# Mutational analysis of a helical minibinder against a restriction endonuclease S subunit

## The target site and the starting design

The most distinctive feature of this binding site was a tyrosine carried on a helix of the target, where a binder could cover its broad aromatic face. The target was the bacterial restriction endonuclease subunit S, the component that gives type I restriction enzymes their DNA sequence specificity. The structures and the verdicts on binding given here were all computed, and no experiment stands behind them.

Target sequence: MEDVFREDYPEISLKKILKERKLYSEKGLEYPHVTLSKDGIYDKGERYNRDFLVKSEDKQYKITKLNDLCYNPANLKFGVICLNEYGSAIFSPIYVTFEINTTVNPKYIKYYTTRNNFINAVRKYEQGTVYERMAVSPEDFLKFNIKLPSLDIQNKIVNNIELIDKKILCETQKLDKLSELKKGLMQDMFV

Starting binder sequence: QEEEEEEEILEAAEKFKKTGNFDYFKEFLKDGDYLSLAKVIYALDKLGMADDPEIIDTLADMV

Folding the sequences together gives this model.
Amino acid sequence: MEDVFREDYPEISLKKILKERKLYSEKGLEYPHVTLSKDGIYDKGERYNRDFLVKSEDKQYKITKLNDLCYNPANLKFGVICLNEYGSAIFSPIYVTFEINTTVNPKYIKYYTTRNNFINAVRKYEQGTVYERMAVSPEDFLKFNIKLPSLDIQNKIVNNIELIDKKILCETQKLDKLSELKKGLMQDMFV
Amino acid sequence: QEEEEEEEILEAAEKFKKTGNFDYFKEFLKDGDYLSLAKVIYALDKLGMADDPEIIDTLADMV
């Protein structure tokens, strides 16, 4: 079942459940420095680019919080959107971070917005100047609609997806162990 | 003036294409907004380089 999000669920604009966070902090104060990818939010590494050591120490970075929905406006069409499961942090001021309304399961939004169907709708969006079409602004993102059932149904959907993910992980680990056994047997045969 | 800036960004993009050095874009990304990034991406698109999400992620991280 590729699409657990039924077409007959109520439809709502994202602007009714998301609020953009526009707060900033300097590097090296309260918050760890992170990066955004389609796979999540991760520590930027210690000195993954030495050129950052020469930047002004008063540079302002955008604050993101646990369970914010985050995306790269220029890479949204390639699926660079994720839920902040890291915690309070700072990242590039180019990234967008949304507080999700507390009556909505944040993982439901995570799974909904990473679907191919949703990303394809974003790819078809063509508004504004030539530069504005290179990226999806937070104002334009908020105009998109999602299917938002009751919180109880949201929770059931999330639980089902996560049970499947857990099973996939378990089978992957079994496969990895068998692969290591095969490697060991082959090495023993040729010693 | 906007046309002049666009030419400067395109020149930086051509140097990036030859060298792989992202530093050519630093001046154009210093304002820290997505419009600045969009102008760089538009220049890269003219050179056929805007389909690489790793390049775009790196540019966003530079800001």

The tyrosine is Tyr131 of the target, flanked on its helix by Val130 and Met134. Nearby lie a loop containing Asn72, Pro73, Ala74 and Asn75, a second loop running from Ser92 to Tyr95, and the positively charged Lys44. The starting binder was a 63-residue helical minibinder. Its helix 3 covered Tyr131 with Leu35, Ala38, Lys39 and Tyr42, while its helix 4 supplied Asp57 and Asp61 as polar partners for the target's loops and strands.

Each mutant below was built on the current lead, the best design up to that point. The lead was replaced only when a mutant was predicted to be better.

## p.Asp57Tyr with p.Asp61Trp

Honestly, the p.Asp57Tyr and p.Asp61Trp double mutant looked like a large step backward in the predictions. Both positions lie on binder helix 4. In the lead, Asp57 hydrogen-bonded to target Asn72 and Asn75, and Asp61 to Thr35 and Tyr95, with Lys44 alongside. The mutant's placement was too uncertain for its new contacts to be read. Replacing two acids with bulky aromatics probably sacrificed polar pairing, but the mutations were not separated.

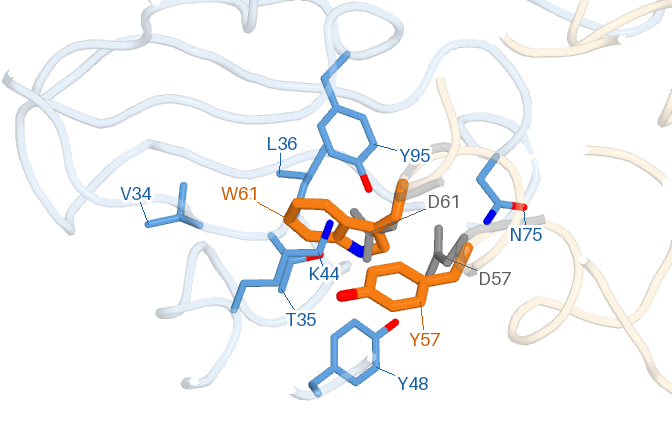
Close-up of p.Asp57Tyr and p.Asp61Trp laid onto the earlier pose, near target Thr35, Lys44, Asn75 and Tyr95, with old side chains gray, new ones orange and target residues blue. These views use one predicted model apiece and draw its polar contacts as dashes; a bond that most other predictions lack is treated as absent in the text.

## p.Ala38Met

After p.Ala38Met, the predicted affinity for the target was about the same. Ala38 sits on binder helix 3, against target Tyr131. Methionine kept that contact and reached Met134 and Ala135 as well, while the neighboring Leu37 lost its contact with Ala74. The longer nonpolar side chain suited this surface, but the gain and the loss may have offset each other.

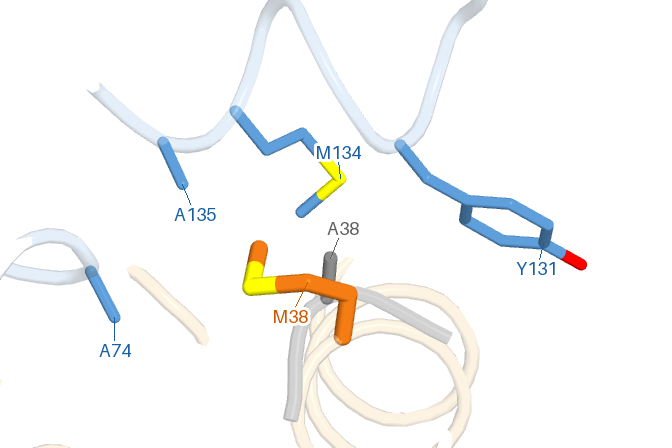
Close-up of p.Ala38Met with target Ala74, Tyr131, Met134 and Ala135.

## p.Tyr34Lys

Mutant p.Tyr34Lys, predicted effect: neutral for binding. Tyr34, on binder helix 3, lay against target Pro73. The lysine made only faint contact with Ile94 and Pro138, and Leu37 again lost Ala74. An aromatic ring normally suits a proline better than a charged chain does, so the contacts do not explain why nothing was lost overall.

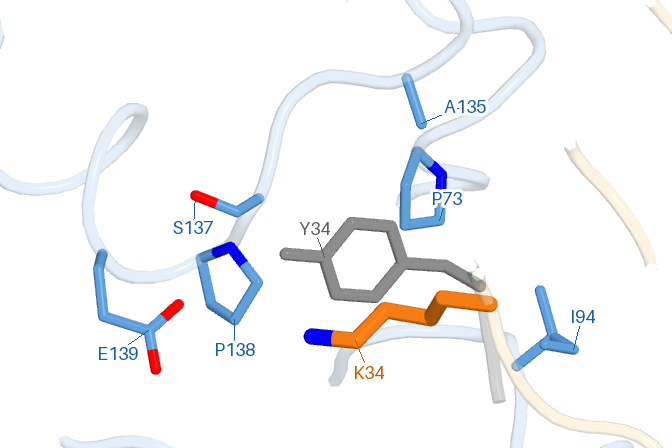
Close-up of p.Tyr34Lys with target Pro73, Ile94, Ser137 and Pro138.

## p.Ile56Asn with p.Ala60Trp

The effect of p.Ile56Asn and p.Ala60Trp together, judged against the current lead, was a predicted reduction in binding. Both residues belong to binder helix 4. Ile56 had rested on target Ala74 and Asn75; Ala60 had touched Tyr95 and hydrogen-bonded to Ser92 through its backbone. The mutant could not be placed reliably. One mutation put a polar group where a nonpolar one had been and the other added great bulk, and either could have done the harm.

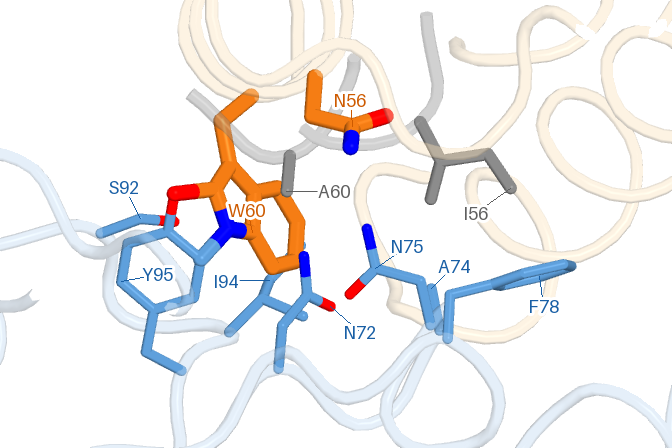
Close-up of p.Ile56Asn and p.Ala60Trp with target Ala74, Asn75, Ser92 and Tyr95.

## p.Ala38Thr

After p.Ala38Thr, the binder was predicted to hold on to the target about as tightly as the current lead did. Threonine kept the contact with target Tyr131 and added Met134. Binder Tyr34 gained Ala135, whereas Leu37 lost Ala74. As with methionine at this position, modest extra contact probably balanced a modest loss.

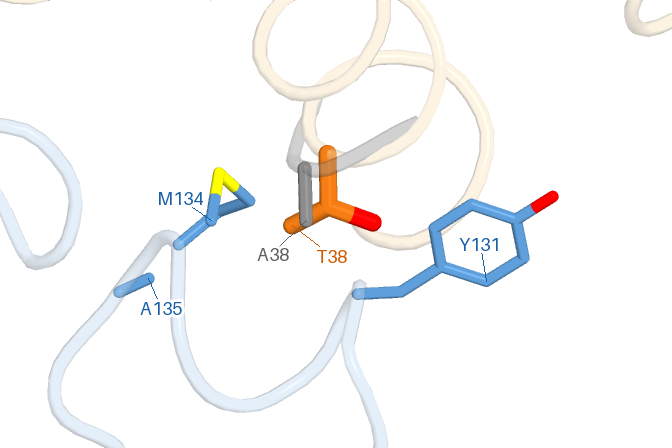
Close-up of p.Ala38Thr with target Tyr131, Met134 and Ala135.

## p.Leu35Arg

Honestly, the p.Leu35Arg mutant looked like a large improvement in the predictions, and it became the current lead. Leu35, on binder helix 3, had rested against target Tyr131. The arginine held no lasting contact with the target, while binder Asp45 gained Met134 and Ala60 gained Ile94. The benefit therefore did not come from a new bond at position 35. Perhaps a charged side chain was simply more at ease than leucine at a position open to water.

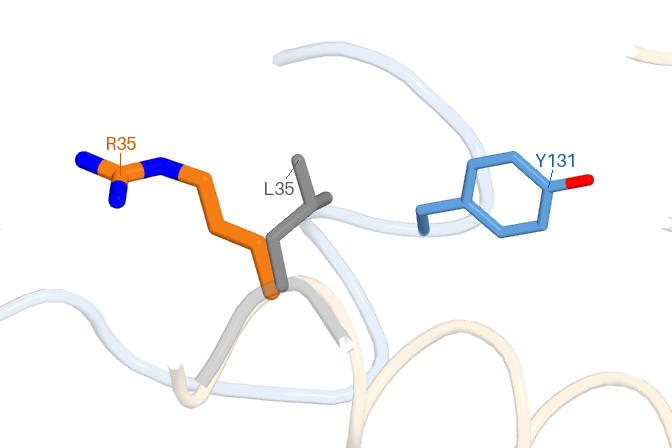
Close-up of p.Leu35Arg with target Tyr131.

## p.Glu14Lys

After p.Glu14Lys, the predicted affinity for the target was lower. Position 14 lies on binder helix 1 and touched nothing on the target either before or after the mutation. The one recorded change was remote, with binder Ala60 losing Ile94. The mutation reversed a charge, but the contacts do not show why that should matter.

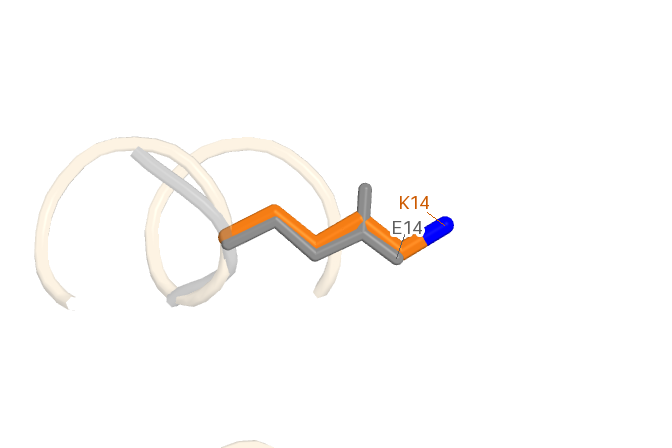
Close-up of p.Glu14Lys, with no target residue close enough to be drawn.

## p.Glu6Asp

Mutant p.Glu6Asp, predicted effect: neutral for binding. In the current lead, Glu6 on binder helix 1 both hydrogen-bonded to target Tyr131 and lay against it. Aspartate kept the hydrogen bond but lost the broader contact. The two side chains carry the same charge and differ by a single carbon in length, so the preserved polar link plausibly accounts for the small effect.

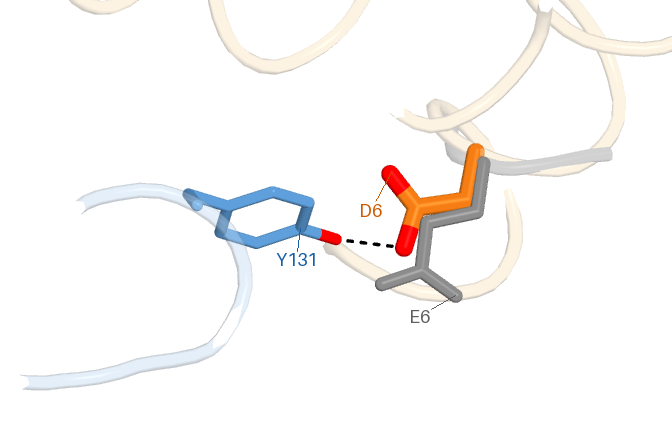
Close-up of p.Glu6Asp with target Tyr131.

## p.Ala60Gln

The effect of p.Ala60Gln on binding, judged against the current lead, was a predicted reduction. Ala60 had touched target Ile94 and Tyr95, with a backbone hydrogen bond to Ser92. Glutamine kept both contacts and hydrogen-bonded to Asn72 and Tyr95, but the Ser92 bond disappeared and the whole pose shifted. Glu6 lost its hydrogen bond to Tyr131 as well. The larger side chain probably fitted only by displacing the binder, and its new hydrogen bonds did not compensate.

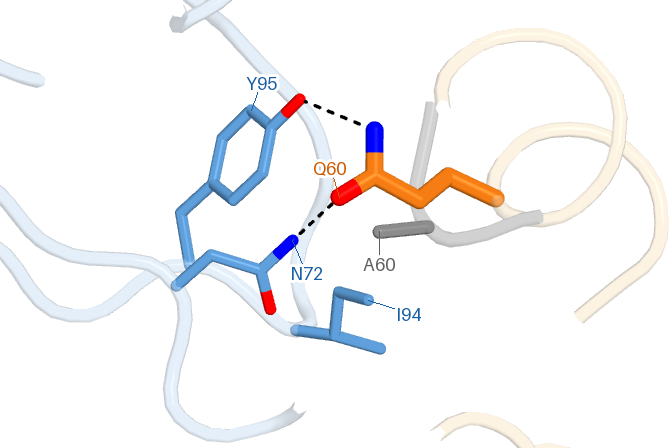
Close-up of p.Ala60Gln with target Asn72, Ile94 and Tyr95.

## p.Val63Met

After p.Val63Met, the binder was predicted to hold on to the target far more loosely than the current lead did. Val63 is the binder's last residue, in a loop, where it touched target Pro93 and Ile94 and made a backbone hydrogen bond to Lys59. Methionine kept the bond and Ile94 but lost Pro93, and Ala60 lost Ile94. The longer, more flexible side chain may have fitted less neatly, though these changes seem small for so large an effect.

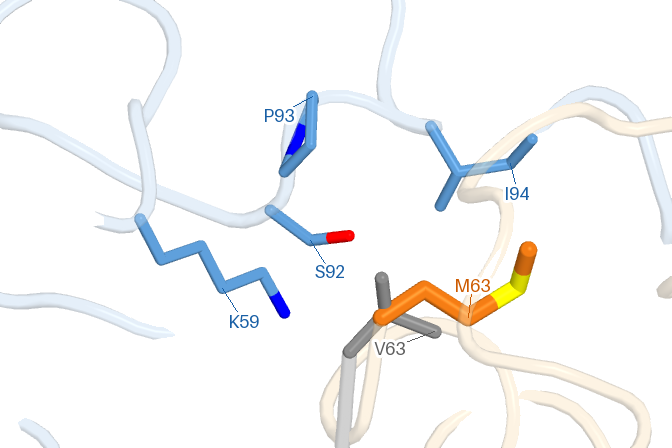
Close-up of p.Val63Met with target Lys59, Pro93 and Ile94.

## p.Glu2Pro with p.Tyr34Phe

Honestly, the p.Glu2Pro and p.Tyr34Phe double mutant looked like a large step backward in the predictions. Glu2, on binder helix 1, had only grazed target Tyr131, and proline lost even that. Phenylalanine kept Tyr34's contacts with Pro73 and Ser137 but not Pro138. Binder Arg35 gained a salt bridge with target Glu132, which did not rescue the mutant. Proline disfavors helices and phenylalanine lacks tyrosine's hydroxyl, but the blame cannot be divided between them.

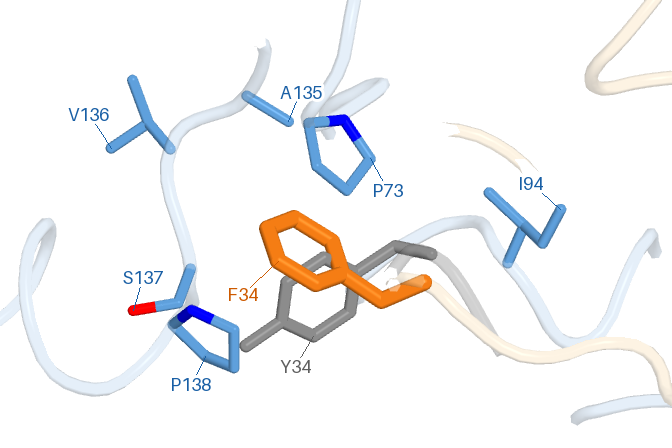
Close-up of p.Tyr34Phe with target Pro73, Ser137 and Pro138.

## p.Glu3Lys with p.Asp57His

After p.Glu3Lys and p.Asp57His, the predicted affinity for the target was higher, and both mutations passed into the current lead. Position 3, on binder helix 1, made no lasting contact in either form. On helix 4, Asp57 gave up its hydrogen bonds to target Asn72 and Asn75, and His57 formed one to Thr35 instead. Binder Asp61 also gained contact with Lys44. Histidine can still hydrogen-bond, which fits this polar spot, but the share owed to each mutation is unknown.

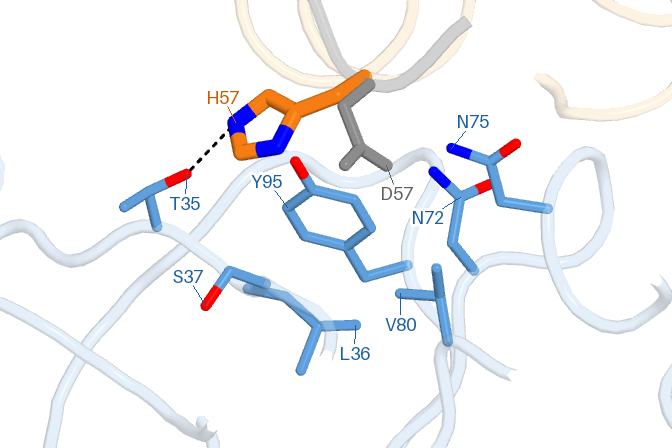
Close-up of p.Asp57His with target Thr35, Asn72 and Asn75.

## p.Asp61Leu

Mutant p.Asp61Leu, predicted effect: strongly unfavorable for binding. In the current lead, Asp61 hydrogen-bonded to target Thr35 and Tyr95 and formed a salt bridge with Lys44. The leucine mutant had no dependable placement. Leucine has neither charge nor hydrogen-bonding groups in its side chain, so it could replace none of these interactions, which is the likely reason for the loss.

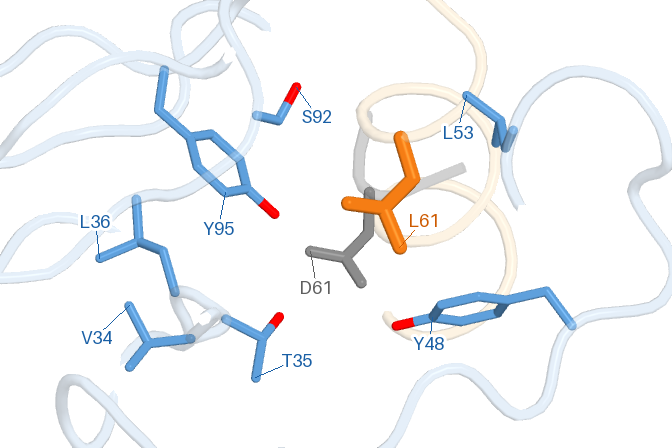
Close-up of p.Asp61Leu with target Thr35 and Tyr95.

## p.Ile56Leu

The effect of p.Ile56Leu on binding, judged against the current lead, was a predicted reduction. Leucine touched the same target residues as isoleucine had: Ala74, Asn75 and Phe78. Elsewhere, binder Leu37 lost Ala74 and Asp61 lost its close contact with Lys44, while Tyr34 gained Ile94 and Val96. The two side chains are equally nonpolar and differ only in shape, so a slightly poorer fit is possible, but the contacts do not settle it.

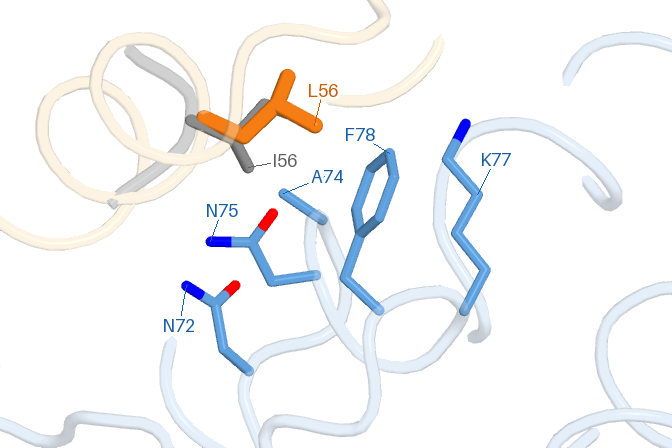
Close-up of p.Ile56Leu with target Ala74, Asn75 and Phe78.

## p.Ala38Ser

After p.Ala38Ser, the binder was predicted to hold on to the target more loosely than the current lead did. Serine touched Tyr131 just as alanine had, so the contacts do not explain the loss. Serine did add polarity without reaching further, whereas methionine and threonine, tried on an earlier lead, had also reached Met134. That difference may matter.

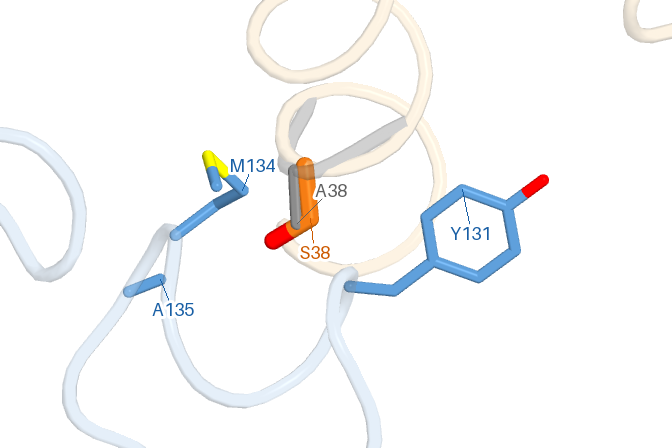
Close-up of p.Ala38Ser with target Tyr131, Met134 and Ala135.

## p.Tyr42Arg

Honestly, the p.Tyr42Arg mutant looked like a large step backward in the predictions. Tyr42, on binder helix 3, had covered target Val130, Tyr131 and Met134. Arginine held none of them, the pose shifted, and binder Lys26 came close to the like-charged Lys55 of the target. A charged chain was probably a poor substitute for an aromatic ring on this largely nonpolar patch.

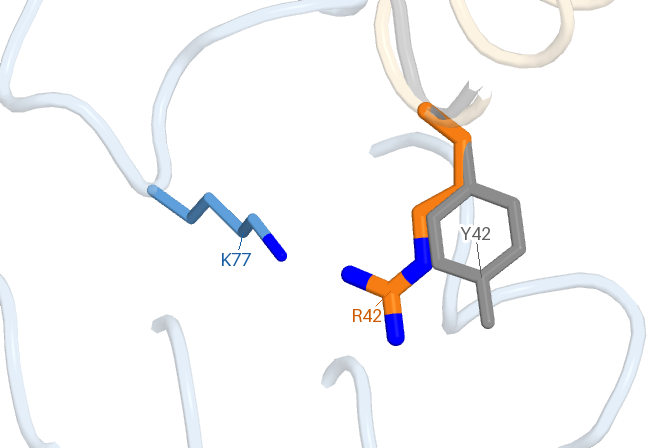
Close-up of p.Tyr42Arg, with the old binder laid onto the new pose, near target Lys77.

## p.Leu37Ser

After p.Leu37Ser, the predicted affinity for the target was much lower. Leu37, on binder helix 3, had rested on target Ala74 and Ile94; serine only grazed them. The pose shifted, and binder Pro53 lost both its backbone hydrogen bond to Asn75 and its contact with Phe78. Serine is small and polar, so it probably could not fill the nonpolar contact that leucine had made.

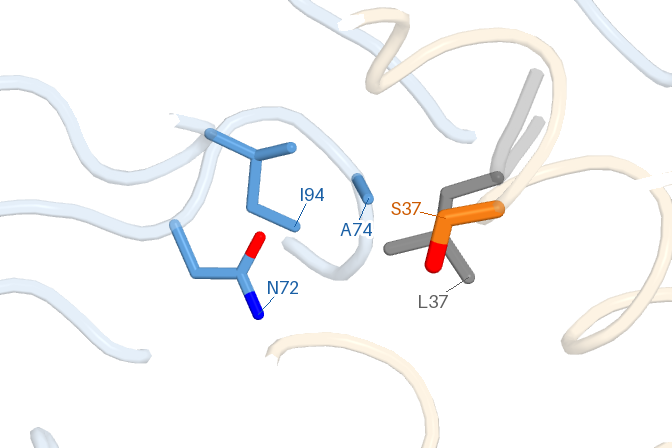
Close-up of p.Leu37Ser with target Ala74 and Ile94.

## The best design overall

The best design carried p.Leu35Arg, p.Glu3Lys and p.Asp57His, and was predicted to bind far better than the starting binder.

Final binder sequence: QEKEEEEEILEAAEKFKKTGNFDYFKEFLKDGDYRSLAKVIYALDKLGMADDPEIIHTLADMV

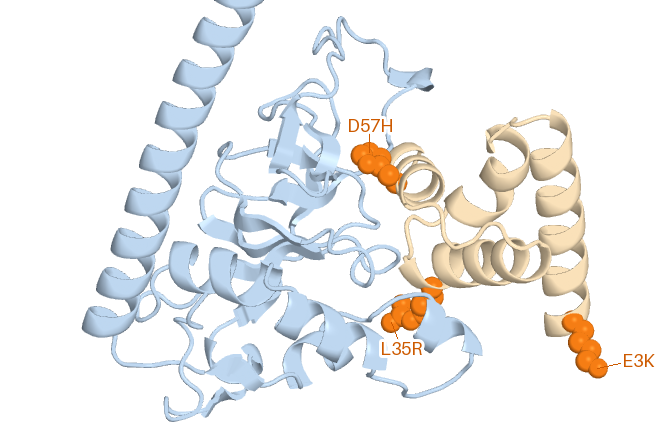
The whole final complex, with the target pale blue, the binder pale orange and the side chains that differ from the start shown as orange spheres.

## What this target wants from a binder

The predictions favored a binder with a nonpolar helix 3 face and a polar anchor on helix 4. At position 42, tyrosine was preferred for covering Val130, Tyr131 and Met134, and arginine was strongly disfavored. At position 37, leucine was needed against Ala74 and Ile94. Losing Ala74 alone had been tolerated in several mutants, but serine, which weakened both contacts, was not.

Asp61 was the clearest polar requirement. An acid there could answer Lys44 and hydrogen-bond to Thr35 and Tyr95, and leucine failed badly. Position 57 appeared to accept histidine, though only in company with p.Glu3Lys.

Around these anchors, fit mattered. Alanine was favored over glutamine at position 60, valine over methionine at position 63, and isoleucine over leucine at position 56. Position 38 tolerated methionine and threonine on the starting design, but serine was worse on a later lead. Position 6 accepted either acid. Position 34 remained unclear, since lysine was neutral early on and phenylalanine was tested only alongside a proline.

Finally, a contact was not always an asset. Replacing Leu35 with arginine removed a contact with Tyr131, yet gave a large predicted gain. The predictions therefore favored keeping nonpolar side chains where they covered the target well, keeping the acid facing Lys44, and avoiding added bulk where helix 4 met the loops.